The target is an MmcQ/YjbR family DNA-binding protein from bacteria.

Target sequence: MRRAQPAKKKPPPGSRERGSAPAETISRLRMICEKLPEAYEERAWVGTRWMVSKRNFAHVLEIDGGWPPAYARAASSAGPVTVLTFRTSEILSDALRTNGPPFFFAEWGTKWGTKVIGMTLGPSTDWDEVALLVTESYRLLAPKALLLGPRSNPR

Starting minibinder: MSPEEELERLYEGFYAELAAALDVAVKKARSVREALGMVREVYAKYVRRLEELAERIRREGGSLDYAEEVYAEMRENLEMAQAYVREAFARR

Predicted starting complex, target first:
């Protein structure tokens, strides 16, 4: 269906909702992340992210109209498209980059290496795979004390 | 103070200062070039501090894994701040 839209105007400066992922996608990620010890959700500058001990292990946002430019460039898409970024081991990073879509390299990598991978999310997304990738990102970043046993919370 | 605590404090300082600089840049700067300069100046200052701390950690035999994460977050926040600056001035 071709939707008639008003003539496009430039987005307002400083809009907090620009780049927000769809609510259903956020809810699915929240369900995955709420099972991870001491994980907490917060708004990023753009989109929503999940943290453990102040380390960002999952971040979801929407690219639209080529914005944010760094994400649009990394995903090779002007959108609209929802993207998730996460951390990965060096070995898995190589494998995921070789796979190509839906995976892409997050160009803002690290000064001493690249460990940030993105993926586009859509109707064909394998949410079991997302759960595994997000959980492994969490395990990579979480303090060792939190990784002891099924649910460890040392105080 | 442990190296991880120092890195966290550095990042918290960066985040707060970058957010303040973005607010001033979008409200007060006369041009997109001036606004970008304001947010980039904060980034450059904190990258220098991160590099100094990382060098000390390395000399003391510590891991740079968490410094790497702080750098990734700082770079991402800069990219977002710059996107907001450009959008604000595109409306003018």
């Amino acid at each position: 269906m071709r939707r008639a839209q008003p003539a496009k105007k430039k987005p307002p400066p400083g809009s907090r909702e620009r780049g927000s992922a769809p609510a259903e996608t956020i809810s699915r990620l929240r369900m995955i992340c709420e099972k991870l010890p001491e994980a907490y959700e917060e708004r990023a500058w753009v989109g929503t992210r999940w943290m453990v001990s102040k380390r960002n292990f999952a971040h979801v946002l929407e690219i639209d109209g080529g914005w944010p430019p760094a994400y649009a460039r990394a995903a090779s898409s002007a959108g609209p498209v929802t993207v998730l970024t996460f951390r990965t081991s060096e070995i898995l990073s190589d494998a995921l980059r070789t796979n190509g879509p839906p995976f892409f390299f997050a160009e803002w990598g690290t000064k001493w290496g690249t460990k940030v991978i993105g993926m586009t999310l859509g109707p064909s997304t394998d949410w079991d795979e997302v759960a595994l990738l997000v959980t492994e990102s969490y395990r990579l970043l979480a303090p060792k004390a939190l990784l002891l046993g099924p649910r460890s919370n040392p105080r | 103070m442990s190296p991880e605590e120092e890195l966290e404090r550095l990042y918290e300082g960066f985040y707060a200062e970058l957010a303040a600089a973005l607010d001033v840049a979008v409200k007060k700067a006369r041009s997109v070039r001036e606004a970008l300069g304001m947010v980039r100046e904060v980034y450059a200052k904190y990258v220098r501090r991160l590099e100094e701390l990382a060098e000390r950690i390395r000399r003391e035999g510590g891991s740079l894994d968490y410094a790497e994460e702080v750098y990734a977050e700082m770079r991402e926040n800069l990219e977002m701040a710059q996107a907001y600056v450009r959008e604000a001035f595109a409306r003018r």

Every structure and binding outcome here is computed, with nothing measured in a lab.

## Mutant 1: Glu73Gln and Glu76Val

Binder Glu73 forms salt bridges with target Arg49 and Arg87, while Glu76 hydrogen-bonds to target His59 and Tyr71. Which way does affinity move?

Prediction: It stays about level, and the starting design remains the incumbent, our best so far. Gln73 hydrogen-bonds to target Arg49 and Val76 rests against target Trp108, perhaps offsetting the lost polar contacts.

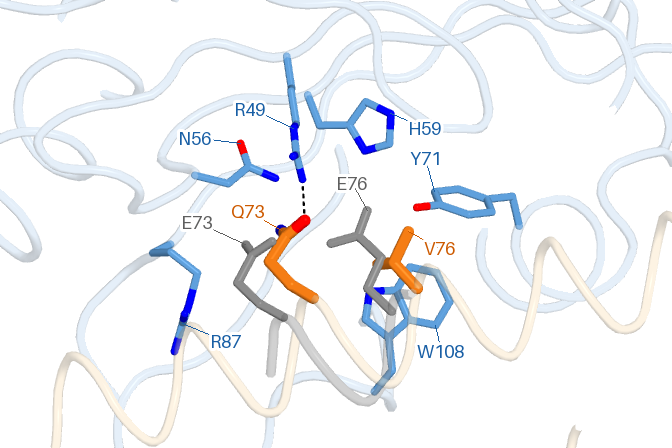
Glu73Gln and Glu76Val near target Arg49, His59 and Trp108, with old side chains gray, new ones orange and target residues blue. Here and below, any dashes link polar atoms that lie close in one sampled model; a bond that most other predictions lack is treated as absent in the text.

## Mutant 2: Glu68Ile

Binder Glu68 touches target Thr110 and Trp112, hydrogen-bonding to the latter's backbone. Should we worry about isoleucine here?

Prediction: Yes, binding gets far worse, and no reliable pose emerges. A branched, nonpolar side chain cannot make that hydrogen bond and may crowd the target's loop.

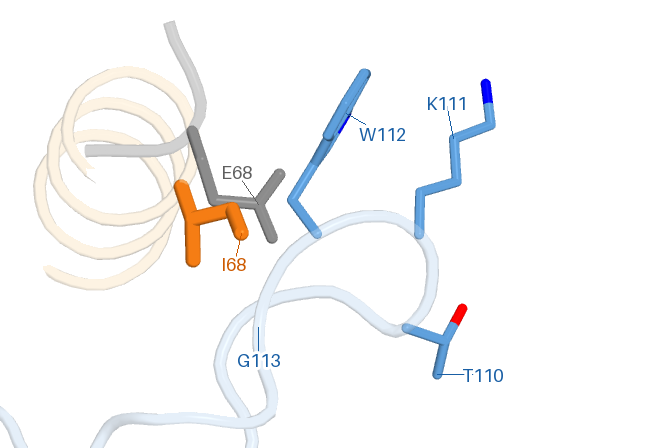
Glu68Ile beside target Thr110 and Trp112.

## Mutant 3: Ala72Tyr and Arg75Glu

Binder Ala72 only grazes target Arg87, Trp108 and Gly109, and Arg75 leans on that same tryptophan. Should these mutations raise or lower affinity?

Prediction: Raise it, making this the incumbent. Tyr72 reaches target Asn56, Arg87, Trp108, Gly109 and Val116, while Glu75 still meets Trp108. The ring plausibly fills vacant space, though neither mutation is tested alone.

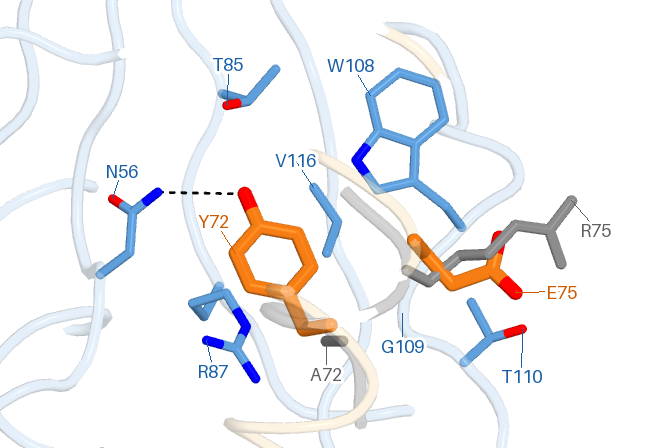
Ala72Tyr and Arg75Glu near target Arg87, Trp108 and Val116.

## Mutant 4: Glu8Val and Tyr84Thr

Binder Glu8 pairs with target Lys54. Tyr84 nestles among target Pro12, Gly14, Trp45, Val46 and Trp67, hydrogen-bonding to Trp45's backbone. Is binding diminished?

Prediction: Yes, greatly, with no dependable pose. Threonine is probably too short to stand in for the ring, but losing the salt bridge may also matter.

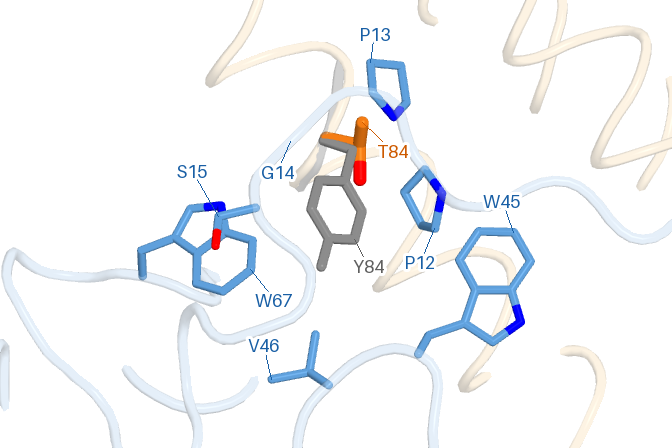
Tyr84Thr, overlaid on the earlier pose, near target Trp45 and Trp67.

## Mutant 5: Ala81Glu and Glu87Val

Binder Ala81 sits against target Trp45, and Glu87 forms a salt bridge with target Arg18. Where does affinity go?

Prediction: Sharply down. The binder docks differently, with Glu81 making no lasting contact and Val87 meeting target Glu107. Pushing a charge against tryptophan, removing the salt bridge, or both could explain the shift.

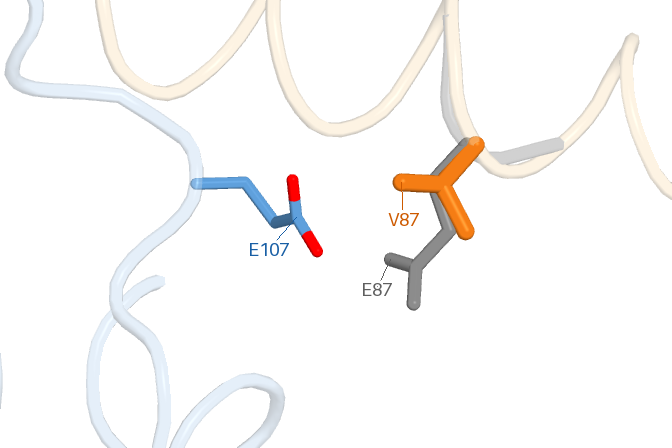
Glu87Val near target Glu107, with the old binder overlaid on the new pose.

## Mutant 6: Glu68Met and Ala81Trp

In the incumbent, Glu68 hydrogen-bonds to the target backbone at Gly113 and Thr114, and Ala81 touches target Trp45. Is there cause for concern?

Prediction: Yes, binding is much weaker and the placement uncertain. Methionine gives up the hydrogen bonds, and tryptophan may not fit where alanine does.

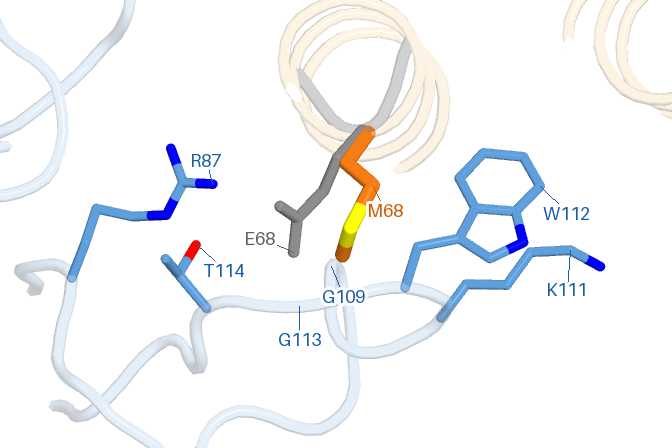
Glu68Met, overlaid on the earlier pose, near target Trp112, Gly113 and Thr114.

## Mutant 7: Asp23Ser

Asp23, on the binder's first helix, has no consistent target contact. Should serine enhance or reduce affinity?

Prediction: Reduce it, by a lot. Ser23 makes no consistent contact either. Hydrogen bonds shift at binder Glu76 and Ala83, but the contacts do not explain so large a drop.

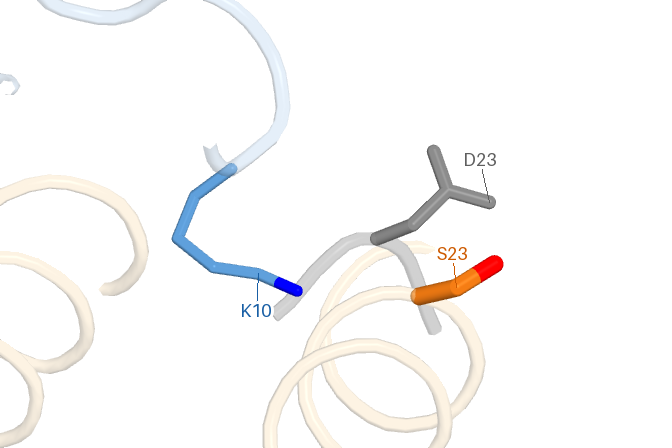
Asp23Ser with target Lys10.

## Mutant 8: Ala81Tyr and Tyr84Asn

Binder Ala81 and Tyr84 both meet target Trp45, and the tyrosine also reaches target Trp67. Does binding suffer?

Prediction: Yes, badly, and no trustworthy pose results. A ring at 81 may crowd Trp45 while asparagine leaves a gap at 84, though their effects cannot be separated.

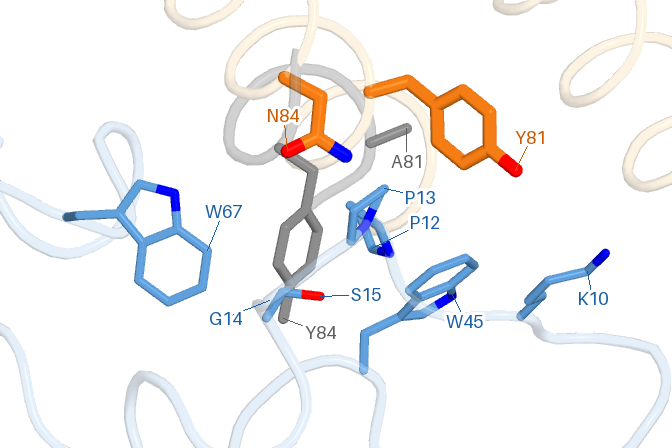
Ala81Tyr and Tyr84Asn near target Trp45 and Trp67.

## Mutant 9: Ala83Glu

Binder Ala83 lies against target Trp67 and Pro68, its backbone hydrogen-bonded to Trp67. In which direction does affinity shift?

Prediction: Steeply downward, with the pose left unresolved. This snug, largely nonpolar spot seems ill suited to a longer, charged side chain.

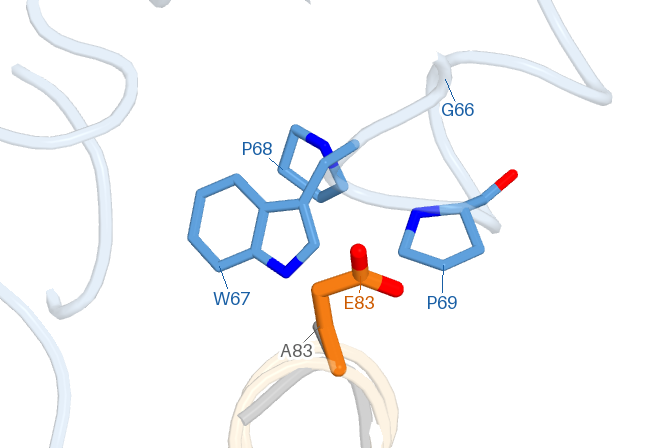
Ala83Glu, overlaid on the earlier pose, beside target Trp67 and Pro68.

## Mutant 10: Asp23Leu and Glu87Ile

Binder Asp23 lacks a regular target partner, whereas Glu87 pairs with target Arg18. Should replacing both acids worry us?

Prediction: Yes, binding falls heavily, and the binder finds no clear placement. The lost salt bridge is one suspect, but mutant 7 suggests position 23 is sensitive too.

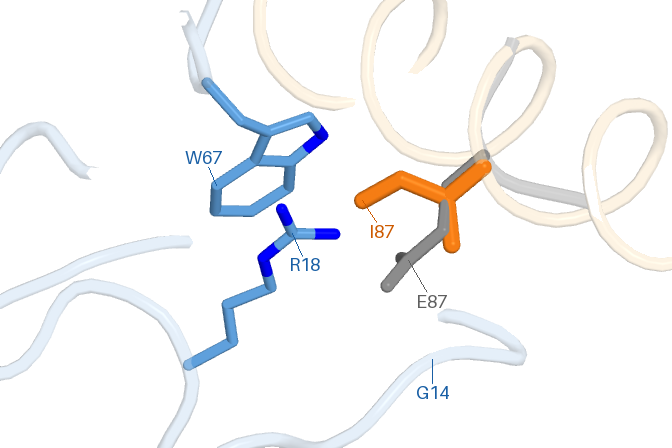
Glu87Ile, overlaid on the earlier pose, near target Arg18 and Trp67.

## Mutant 11: Ala83Asp

Binder Ala83, tucked against target Trp67 and Pro68, now becomes the shorter acid. Do we expect higher or lower affinity?

Prediction: Much lower. Asp83 touches target Pro69 instead, and the backbone hydrogen bond disappears. Both acids fare poorly, suggesting that this site favors something small and uncharged.

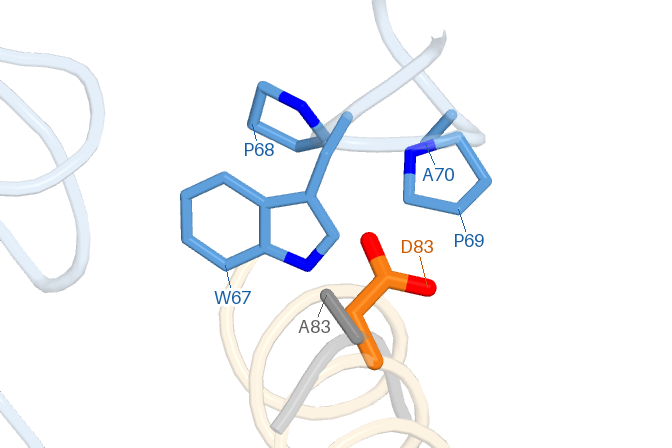
Ala83Asp near target Trp67, Pro68 and Pro69.

## Mutant 12: Val26Leu and Met80Leu

Binder Val26 makes no sustained target contact, while Met80 sits among target Trp45, Val46, Pro68 and Tyr71. Is binding weakened?

Prediction: No, it is strengthened, and this becomes the incumbent. Leu80 keeps the same partners, Leu26 gains none, and binder Glu4 picks up a salt bridge to target Arg55. The less flexible leucine might suit the pocket at 80, but the contacts do not reveal which mutation helps.

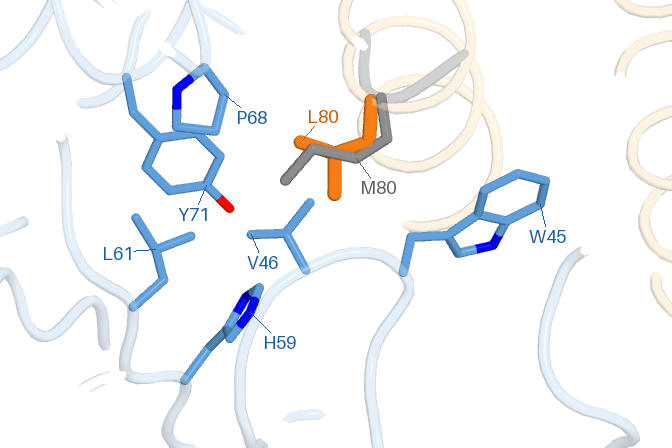
Met80Leu among target Trp45, Val46, Pro68 and Tyr71.

## Mutant 13: Glu68Ser

Binder Glu68 now touches target Trp112 and hydrogen-bonds to target Thr114. Which way does serine move affinity?

Prediction: Strongly upward, giving a new incumbent. Ser68 hydrogen-bonds to the backbones of both residues and to Thr114's side chain, while binder Tyr72 gains a hydrogen bond to target Trp108. A short polar side chain probably lets this loop settle close, as isoleucine and methionine may not.

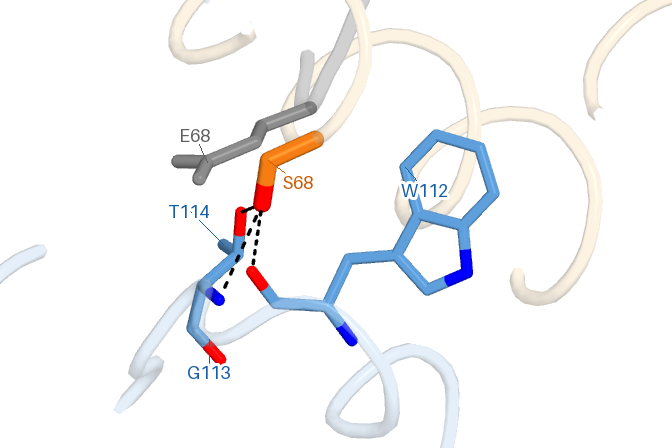
Glu68Ser beside target Trp112, Gly113 and Thr114.

## Mutant 14: Tyr72Trp and Glu76Ala

Binder Tyr72 hydrogen-bonds to target Trp108, and Glu76 to target His59 and Tyr71. Need we fear for binding?

Prediction: Yes, it worsens. Trp72 still lies against Trp108 but hydrogen-bonds to the backbone of target Ala106, while Ala76 merely brushes Tyr71. Either the bigger ring or the space left at 76 could be responsible.

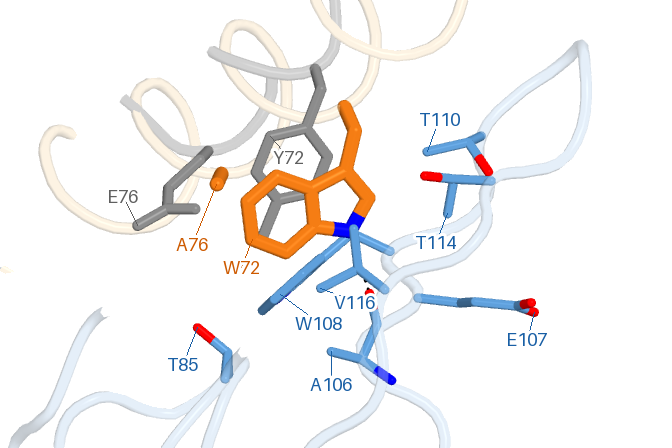
Tyr72Trp and Glu76Ala with target Ala106, Trp108 and Val116.

## Mutant 15: Glu87Arg

Binder Glu87 touches target Trp67 and forms a salt bridge with target Arg18. Should reversing its charge help or hurt affinity?

Prediction: Hurt it, severely. The new arginine still reaches Trp67 but sits near target Arg16 and Arg18, so repulsion likely replaces attraction.

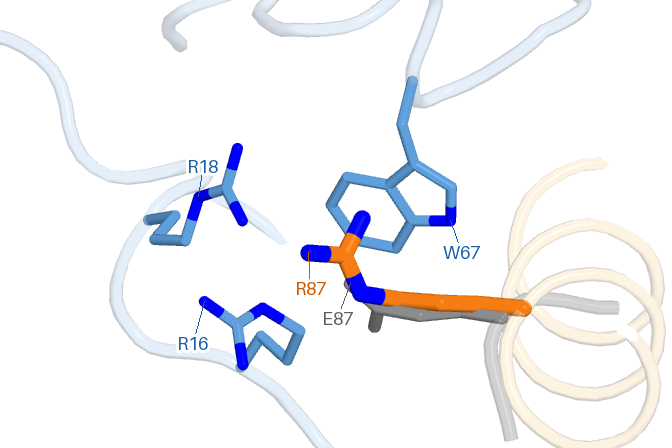
Glu87Arg near target Arg16, Arg18 and Trp67.

## Mutant 16: Glu76Tyr and Glu79Met

Binder Glu76 hydrogen-bonds to target His59 and Tyr71. Glu79 touches target Ala70 and Trp108 and pairs with target Arg73. Does binding decline?

Prediction: Yes, steeply. Tyr76 meets target Arg49 and bonds to His59 but not Tyr71, while Met79 keeps the packing without the salt bridge. Since mutant 1 tolerates valine at 76, tyrosine's bulk or the lost charge at 79 seems the likelier cause.

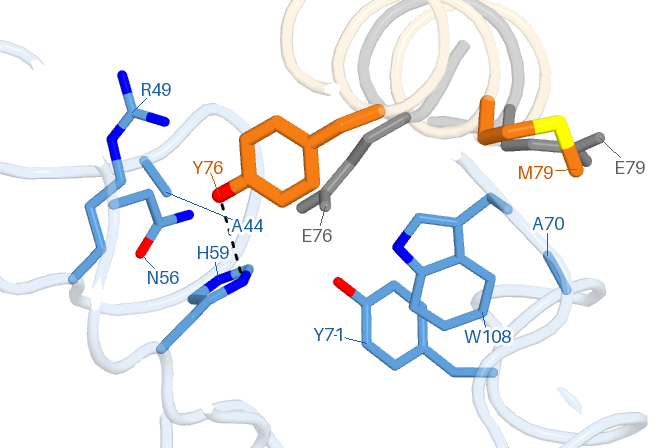
Glu76Tyr and Glu79Met near target Arg49, His59, Ala70 and Trp108.

## What this target wants

The best design is mutant 13, which carries Val26Leu, Glu68Ser, Ala72Tyr, Arg75Glu and Met80Leu. Its interface is confidently modelled, and it is predicted to bind far better than the start.

Final sequence: MSPEEELERLYEGFYAELAAALDVALKKARSVREALGMVREVYAKYVRRLEELAERIRREGGSLDYASEVYYEMEENLELAQAYVREAFARR

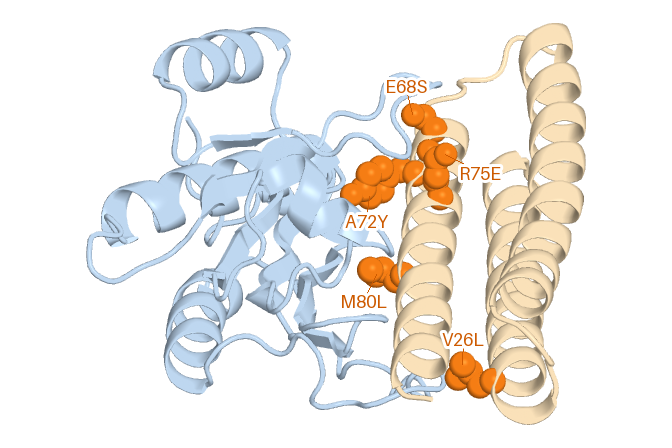
The final complex, with the target pale blue, the binder pale orange and side chains that differ from the start as orange spheres.

The binder's third helix carries most of the interface. Along the target loop from Trp108 to Thr114, the predictions favor a small hydrogen-bonding serine at binder position 68 and, tested as a pair, tyrosine at 72 with glutamate at 75. Around target Trp45 and Trp67, they favor a hydrophobic leucine at 80, small alanines at 81 and 83, and an aromatic tyrosine at 84, although only 83 is varied alone. Binder Tyr15, Leu18, Ala19 and Leu22 also cover Trp45 from the first helix.

Binder glutamates at 73, 79 and 87 face target arginines, with the clearest support for the acid at 87, while Glu76 supplies hydrogen bonds. The predictions argue against larger nonpolar residues at 68, acids at 83, positive charge at 87 and, less certainly, enlarging 81 or shrinking 84. They also favor keeping binder Asp23, even though it has no steady partner on the target.